# An antibody Fv against a dinitrogenase iron-molybdenum cofactor biosynthesis domain

The surface this binder covers is made of the target's N-terminus, a strand running into a serine-rich loop, and the last helix with the tail that follows it. The target is a dinitrogenase iron-molybdenum cofactor biosynthesis domain-containing protein from an Elusimicrobiota bacterium, and the sequence may be just one domain of it.

Target sequence: MIIAATSMGETLDSAFCEKFGRAPYFIIYDTSSSSFKAVKNSAVLLDSGAGPEAVRQLSSFGVQILLAGHIGGNASSALEAAKIKAVTGFSSSKTVEQVLSDFGKNPE

Starting Fv: VH: EVHLVESGGALVKPGGSLKLSCAASGFRFDLSILSWVRQTPDKRLEWVATISYDGSKKYYPDSVKGQFTISRDNAKNTLYLQMSSLKSEDTAMYYCSIKGILGGTYWGQGTSVTVSS VL: DVLMTQTPLSLPVSLGDQASISCKSSQSLLDSNGISDFEWYLQKPGQSPKLLVYKVSKRQSGVPDRFSGSGSGTDFTLKISRVEAEDLGTYYCFQSYGNSSAFGGGTKLEIK

A model of the two together, with the target as the first chain:
Amino acid sequence: MIIAATSMGETLDSAFCEKFGRAPYFIIYDTSSSSFKAVKNSAVLLDSGAGPEAVRQLSSFGVQILLAGHIGGNASSALEAAKIKAVTGFSSSKTVEQVLSDFGKNPE
Amino acid sequence: EVHLVESGGALVKPGGSLKLSCAASGFRFDLSILSWVRQTPDKRLEWVATISYDGSKKYYPDSVKGQFTISRDNAKNTLYLQMSSLKSEDTAMYYCSIKGILGGTYWGQGTSVTVSS
Amino acid sequence: DVLMTQTPLSLPVSLGDQASISCKSSQSLLDSNGISDFEWYLQKPGQSPKLLVYKVSKRQSGVPDRFSGSGSGTDFTLKISRVEAEDLGTYYCFQSYGNSSAFGGGTKLEIK
Repeated sequence: MIIAATSMGETLDSAFCEKFGRAPYFIIYDTSSSSFKAVKNSAVLLDSGAGPEAVRQLSSFGVQILLAGHIGGNASSALEAAKIKAVTGFSSSKTVEQVLSDFGKNPE
Repeated sequence: EVHLVESGGALVKPGGSLKLSCAASGFRFDLSILSWVRQTPDKRLEWVATISYDGSKKYYPDSVKGQFTISRDNAKNTLYLQMSSLKSEDTAMYYCSIKGILGGTYWGQGTSVTVSS
Repeated sequence: DVLMTQTPLSLPVSLGDQASISCKSSQSLLDSNGISDFEWYLQKPGQSPKLLVYKVSKRQSGVPDRFSGSGSGTDFTLKISRVEAEDLGTYYCFQSYGNSSAFGGGTKLEIK
């Protein structure tokens, strides 16, 4: 299972980023290997359309689930089109690792 | 809190069949890699099966391949082990285990299987 | 299948001693990223096995820092810096590599 989280930095100890389209980094986490990689979000540099471009990047890494703070309407439409499930409401008061742990413990 | 409860262990005759269950709660079952492990009377631990989160991949050691079948029902949060053609060597305490999303492993208390004539 | 050879089979100690347990695999456990999915377990009498260390050297939550794992490739070691009574029991190594997994044969840590 490939899970993405929006991050202020390049490690699991980094603060979670509540912004989606202009988050500095994505942490791409593979649950099968319990490993991750950090990807610098190129959409940060765009004048407009950061949300849909961020979704394109996540789709290119095979992301199936996105952990985010807030998702705007254009990003939400793009996520649905890419078949990426968004789980929202996570806070920058937590690290990426804490958000992943909370998500793993929360049966829906 | 992670809870794993195995059931279905019994005394069976050689050549018999048995289906074990593991009821799970307190975690996202549908995102978890699950395994069965057994401990024989001499205290050796043996891995016997692993199943991917969606059930699409199943792995077995050569010693039980073709004899045991692992399966899961994500709607019921339940893991299964179907055992057939049971032999005395299959006598063991059977545990289900779960690998957490960040790593780490949780085990149940086990269910006892005895194969005896 | 990967074979795991664990030594010693029995390790008698006095409380407060340092203890060292070795595990060797029949083939390298390094994946393409230089990572090994290698674990240590403790089983106390009447209990299920409990994870102590994963990914060679990472301690599971709640495991005291007197436990340390190390190793690479085929050779792995668990050290206990000061053995306490609660540490007594049987230790198992475990690997998951490719499509298979295997346990070591066990090391019984017991009082002299």

Every structure and every change in binding here is computed rather than measured. HC and LC mark the binder's heavy and light chains, and residues without either label belong to the target. Numbering is sequential along each chain and follows no antibody scheme. Each candidate is built on the best design so far and compared with it.

## The heavy-chain loops and the target's last helix

Logged HC R28->F with HC G100->P. Predicted affinity for the target: much worsened. In the starting design, HC R28 of CDR-H1 lies against F103, G104 and N106, hydrogen-bonds to the backbone of G104 and N106, and forms a salt bridge with E108, despite the like charge of K85 nearby. HC G100 of CDR-H3 only grazes S34. The candidate has no reliable placement on the target. Phenylalanine lacks arginine's polar tip and proline restricts the loop, so either could be responsible.

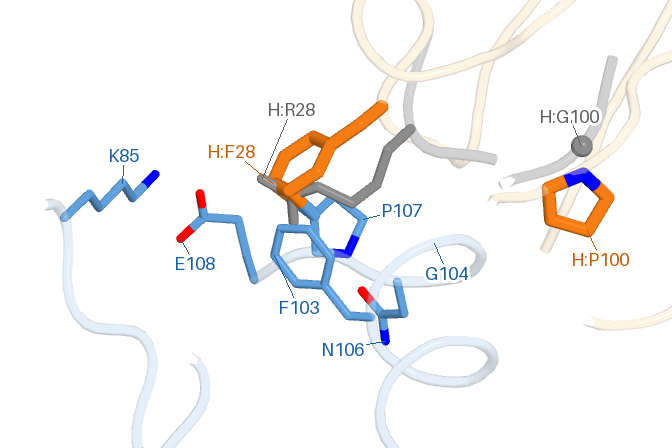
HC R28->F and HC G100->P near target K85, F103, G104 and E108, with old side chains gray, new ones orange and target residues blue. Here and below, any dashes link polar atoms that lie close in one sampled model; the discussion ignores those that don't recur across predictions.

With HC R28->W, the predicted hold of the binder on the target loosens sharply. Again no dependable complex emerges, and this time a single swap is responsible. Tryptophan offers plenty of surface, but its rigid ring probably cannot replace a flexible, charged side chain that reaches the tail's backbone and E108.

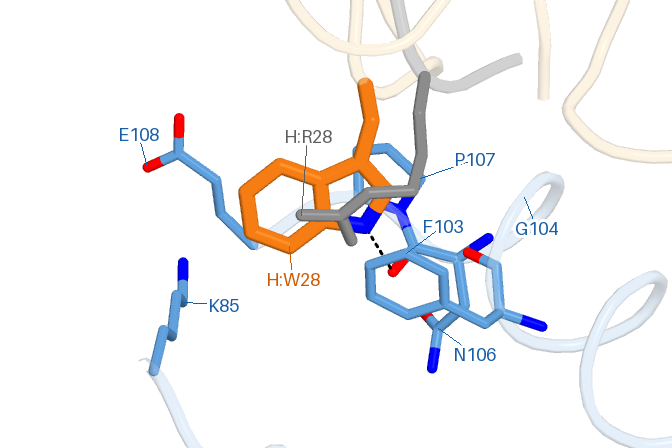
HC R28->W with target K85, F103, G104, N106, P107 and E108.

Taken as a pair, HC L31->Y and HC G103->L appear to disfavor binding in the prediction. The tyrosine, in CDR-H1, covers the same greasy patch as the leucine: M1, I65 and F103. HC G103 of CDR-H3 only skims Y29 and S34, whereas its replacement meets E97 and S101 and makes a backbone hydrogen bond to S101. Contacts also appear with T31 and the backbones of M1 and F36, but HC I101 loses its backbone hydrogen bond to Y29. The added bulk may unsettle CDR-H3, though the contacts do not clearly explain the decline.

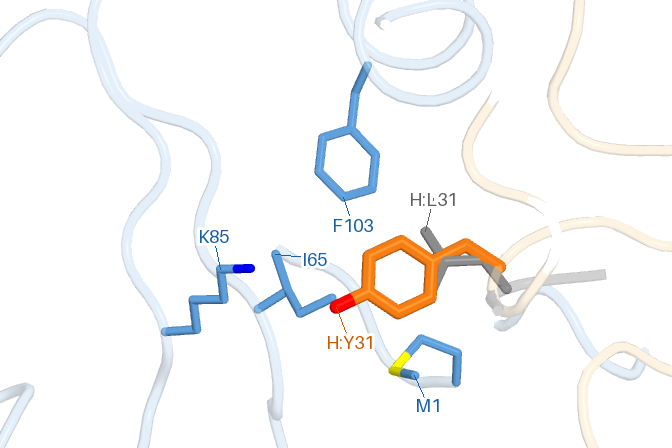
HC L31->Y with target M1, I65, K85 and F103.

HC L102->F with HC G103->R is expected to weaken binding. HC L102 sits between strand and helix, against Y29, E97, L100 and S101. The phenylalanine lies farther along the helix, at S101, G104 and K105, and the arginine finds no lasting partner. HC I101 now leans on Y29 but gives up its hydrogen bond there and its contact with F103. The enlarged loop tip seems to fit the groove less well.

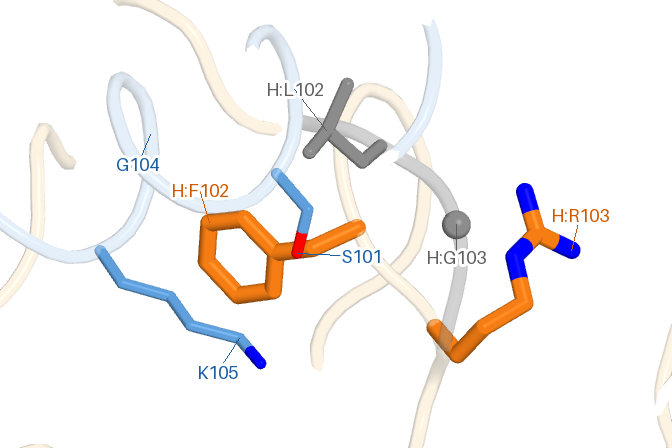
HC L102->F and HC G103->R with target S101, G104 and K105, the old binder laid onto the new pose.

Entry — HC R28->H, binder against the target: a large predicted regression from the best design so far. The arginine's bonds to the tail give way to a complex too uncertain to read. Histidine can form hydrogen bonds, but it is shorter and mostly uncharged, which suggests that polarity alone is not enough here.

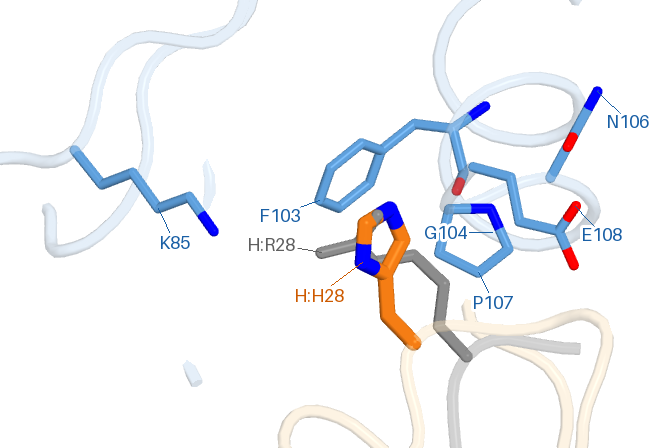
HC R28->H with target K85, F103, G104, N106, P107 and E108.

Logged HC R28->F with HC I33->V. Predicted affinity for the target: much worsened. HC I33 of CDR-H1 rests on S32, and valine shortens it by one carbon. The binder again has no trustworthy position. Losing the arginine is the likelier cause, given the single swaps at that site, so little can be said about the valine.

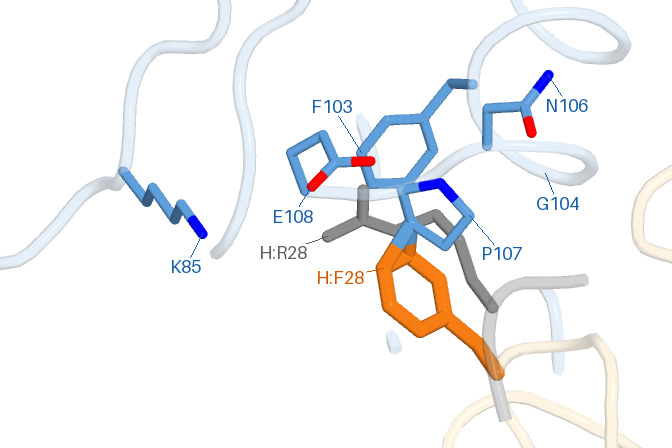
HC R28->F beside target F103, G104, N106 and E108.

## The patch around M1 and the groove beside Y29

With HC L31->V and HC Y53->H, the modelled hold on the target tightens. The valine keeps M1 and F103 while letting go of I65, and the histidine in CDR-H2 lies on M1 as the tyrosine does. No new contact accounts for the gain, although smaller side chains may settle more easily around the N-terminus. Both swaps carry forward.

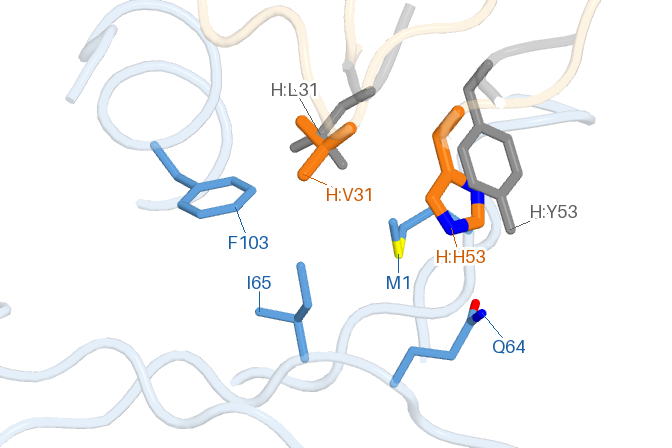
HC L31->V and HC Y53->H with target M1, Q64, I65 and F103.

Taken together, HC V31->G and HC G103->L appear to disfavor predicted binding strongly. Where the valine covers M1 and F103, glycine only brushes M1 and T31. The leucine reaches from the glycine's place in CDR-H3 to S101 and K105, and the binder shifts. Some new bonds form at the target's termini, but the HC I101 bond to Y29 goes, as do the LC N33 bond to S35 and the LC K55 contact with S34. An uncovered hydrophobic patch and a crowded loop are both plausible causes.

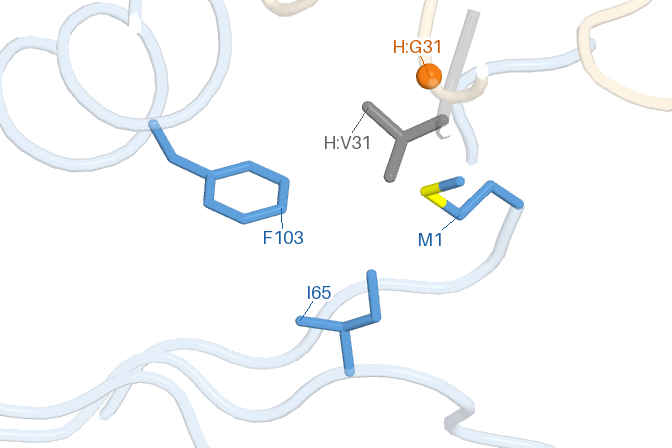
HC V31->G with target M1, I65 and F103.

HC I33->K with HC L102->K is expected to weaken binding greatly. The isoleucine's contact with S32 and the leucine's seat among Y29, E97, L100 and S101 are replaced by no credible arrangement at all. E97 might look like a partner for lysine, but burying a charge beside Y29 and L100 is probably costly. The two lysines cannot be judged separately.

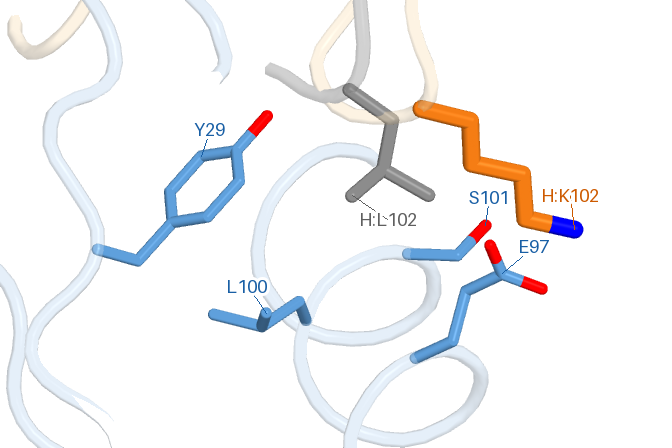
HC L102->K with target Y29, E97, L100 and S101.

## The serine-rich loop and the neighboring heavy-chain contacts

Entry — LC D31->N with LC D37->L, binder against the target: a predicted improvement on the best design so far. Both CDR-L1 aspartates sit at the fringe of the serine-rich loop, LC D31 near S33 and LC D37 near S32. The asparagine stays just as marginal, while the leucine settles against S33. Removing negative charges that have no positive partner on this loop may lower the cost of shedding water. Both swaps are kept.

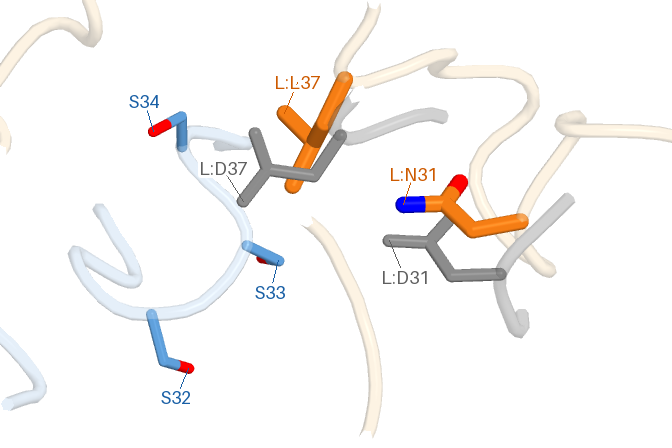
LC D37->L and LC D31->N with target S32, S33 and S34.

Logged HC H53->Y with LC K58->N. Predicted affinity for the target: about maintained. The restored tyrosine keeps the M1 contact and adds a hydrogen bond to Q64. In CDR-L2, the lysine's faint contact with E97 disappears with the asparagine. Either both swaps matter little or they cancel, and neither is kept.

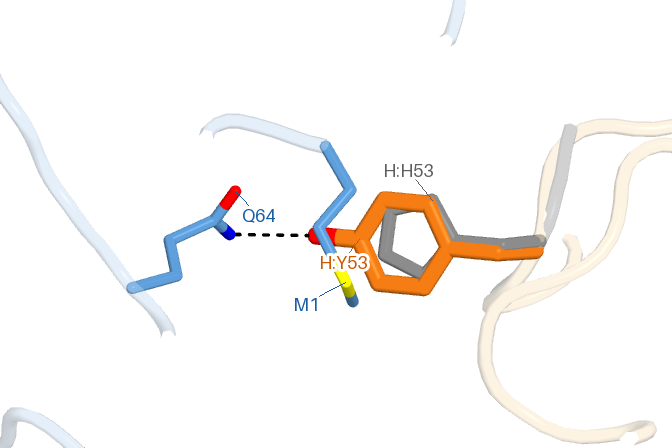
HC H53->Y with target M1 and Q64.

With HC F27->L and LC N33->Q, the computed hold on the target is essentially unchanged. Leucine, like the CDR-H1 phenylalanine, only skirts G104, K105 and P107. In CDR-L1, glutamine preserves the asparagine's hydrogen bond to S35 but lies less snugly against it, while HC I101 picks up I3. These conservative swaps seem tolerated, and the best design so far stands.

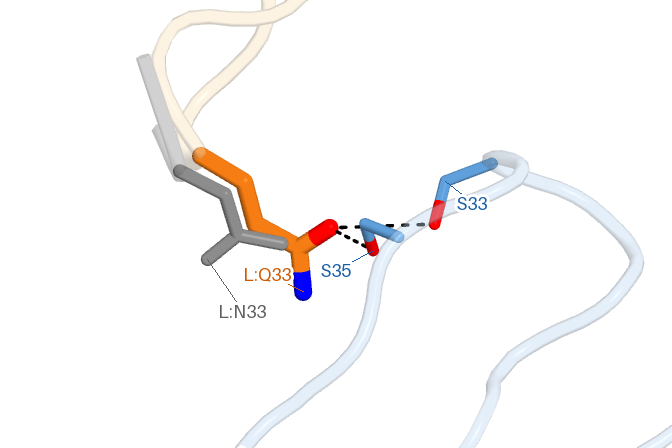
LC N33->Q with target S33 and S35.

Taken as a pair, HC R28->D and HC V31->F appear to disfavor binding heavily in the model. The arginine here bonds to the backbone of F103, G104 and N106 and lies along E108, whereas the aspartate scarcely reaches P107. The phenylalanine keeps F103 but trades M1 for I65 and K85, and the binder moves. A new salt bridge from LC K55 to E97 does not compensate. A short acid is probably a poor match for backbone carbonyls and a glutamate, though the larger ring may share the blame.

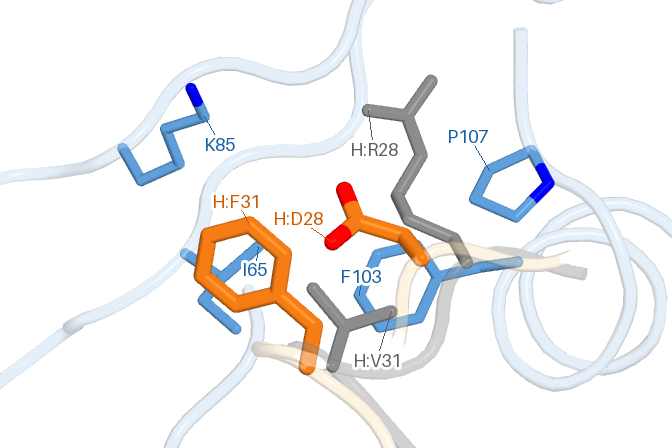
HC R28->D and HC V31->F with target I65, K85, F103 and P107, the old binder laid onto the new pose.

HC I33->W with HC I101->L is expected to weaken binding. Tryptophan rests on S32 just as isoleucine does, gaining no partner for its size. In CDR-H3, the leucine retains T31, F103, G104 and the backbone bond to Y29, but no longer nestles against Y29 and L100. Isoleucine's branching may suit this groove better, although the swaps are not tested apart.

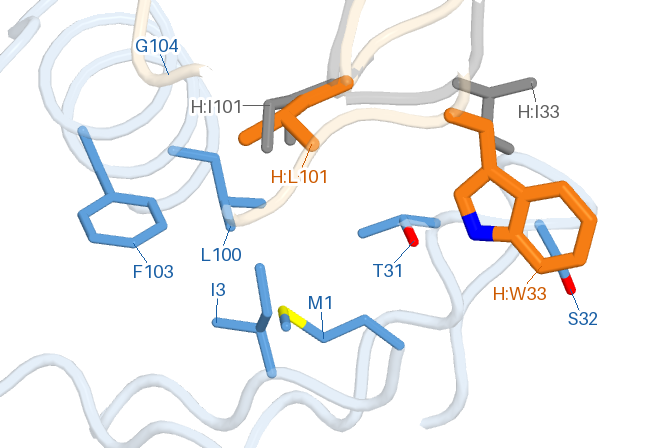
HC I101->L and HC I33->W with target T31, S32, L100, F103 and G104.

Entry — HC F27->V with LC N33->E, binder against the target: no real predicted change from the best design so far. The valine remains on the outskirts of G104 and P107, out of reach of K105. The glutamate keeps the hydrogen bond to S35 but brings its charge near the target's D30, and HC I101 again gains I3. The S35 bond seems to accept several polar side chains. Neither swap carries forward.

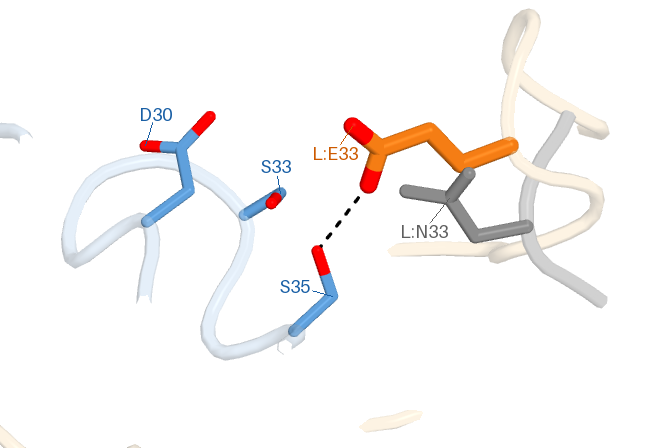
LC N33->E with target D30, S33 and S35.

## Around K105 and the C-terminal tail

Logged HC G100->F. Predicted affinity for the target: improved. The glycine has no steady partner, while the new ring lies against K105, whose long carbon chain suits an aromatic face. HC F27 closes on K105 too, HC L102 reaches L12, and LC K55 forms a salt bridge with E97. These gains seem to outweigh the loss of the HC I33 contact with S32 and of the HC I101 links to G104 and, by hydrogen bond, Y29. That bond is evidently dispensable. This lone swap earns the credit and is kept.

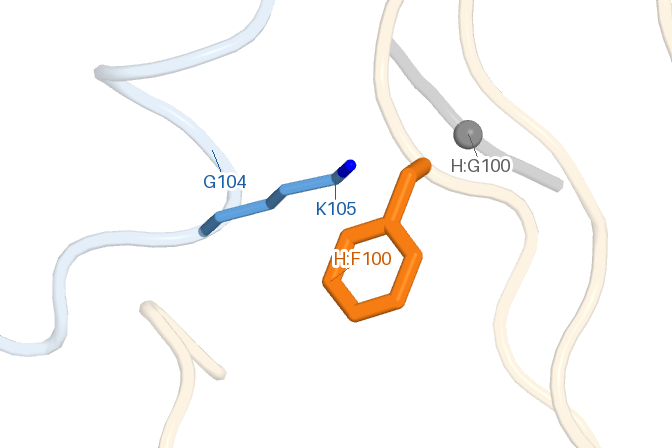
HC G100->F with target G104 and K105.

With HC R28->W and LC I35->M, the predicted hold on the target loosens sharply. This time the tryptophan can be placed, spread over K85, V87, F103, P107 and E108, but it makes none of the arginine's hydrogen bonds to the backbone. In CDR-L1, methionine firms up the isoleucine's slight contact with L12. The likely lesson is that extra nonpolar contact does not repay the lost polar anchor.

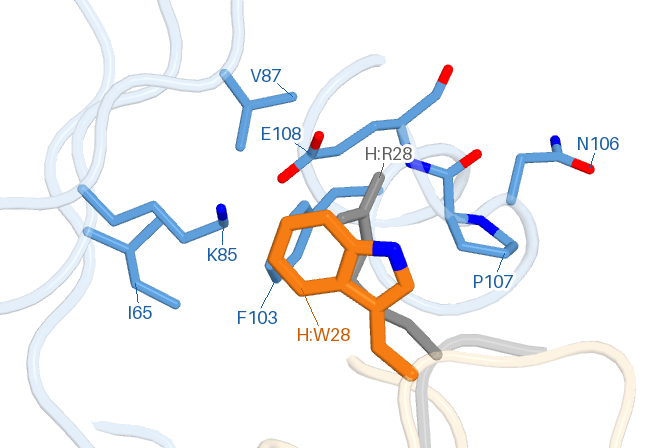
HC R28->W with target K85, V87, F103, P107 and E108.

Taken together, HC D30->S and LC L37->F appear to favor predicted binding. The CDR-H1 aspartate hardly reaches M1, whereas the serine hydrogen-bonds to E108, a residue an aspartate would tend to repel. The phenylalanine rests on S34, where the leucine by now also sits, and HC I33 gains T31. The serine offers the more visible explanation, but its effect is not isolated. Both swaps are kept.

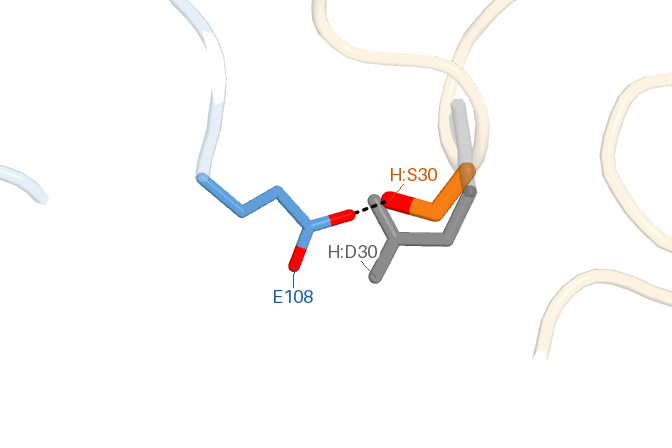
HC D30->S with target E108.

## What this target wants

That last candidate is the best design overall, with a confidently modelled interface and far better predicted binding than the start. It carries HC D30->S, HC L31->V, HC Y53->H, HC G100->F, LC D31->N and LC D37->F, the last by way of leucine.

Final Fv: VH: EVHLVESGGALVKPGGSLKLSCAASGFRFSVSILSWVRQTPDKRLEWVATISHDGSKKYYPDSVKGQFTISRDNAKNTLYLQMSSLKSEDTAMYYCSIKFILGGTYWGQGTSVTVSS VL: DVLMTQTPLSLPVSLGDQASISCKSSQSLLNSNGISFFEWYLQKPGQSPKLLVYKVSKRQSGVPDRFSGSGSGTDFTLKISRVEAEDLGTYYCFQSYGNSSAFGGGTKLEIK

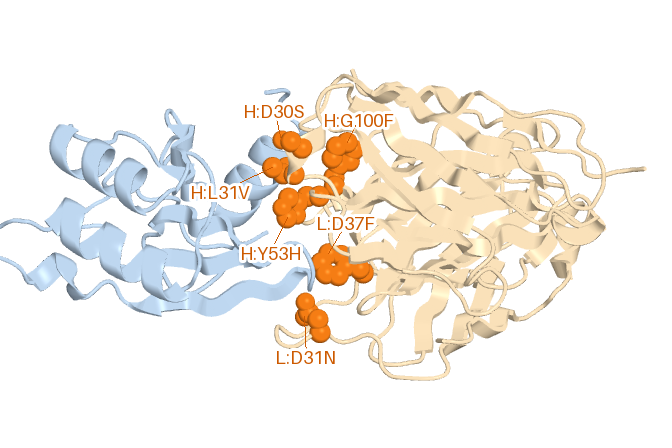
The whole final complex, with the target pale blue, the binder pale orange and the side chains that differ from the start as orange spheres.

The predictions favor arginine at HC 28 above all, as a long hydrogen-bond donor to the backbone where the last helix ends. Every candidate that replaces it, whether with an aromatic ring, histidine or aspartate, fares far worse. Nearby, they favor an aromatic side chain at HC 100 against K105 and, less certainly, a small neutral donor at HC 30 for E108.

The hydrophobic core of the interface appears to want moderate sizes: isoleucine at HC 101 and leucine at HC 102 in the groove by Y29 and L100, valine at HC 31 on M1 and F103, and isoleucine at HC 33. HC 53 seems to take histidine or tyrosine against M1. Along the serine-rich loop, the favored designs have a neutral amide at LC 31, a polar group at LC 33 and a hydrophobic side chain at LC 37, with LC K55 pairing with E97 on the helix.

Beyond losing HC R28, the predictions argue against enlarging HC G103, putting glycine or a large ring at HC 31, placing lysine or bulky rings at HC 33 and HC 102, and leaving unpaired aspartates at HC 30, LC 31 and LC 37. These cautions come from paired swaps, so they are less firm than the case for HC R28 and HC F100.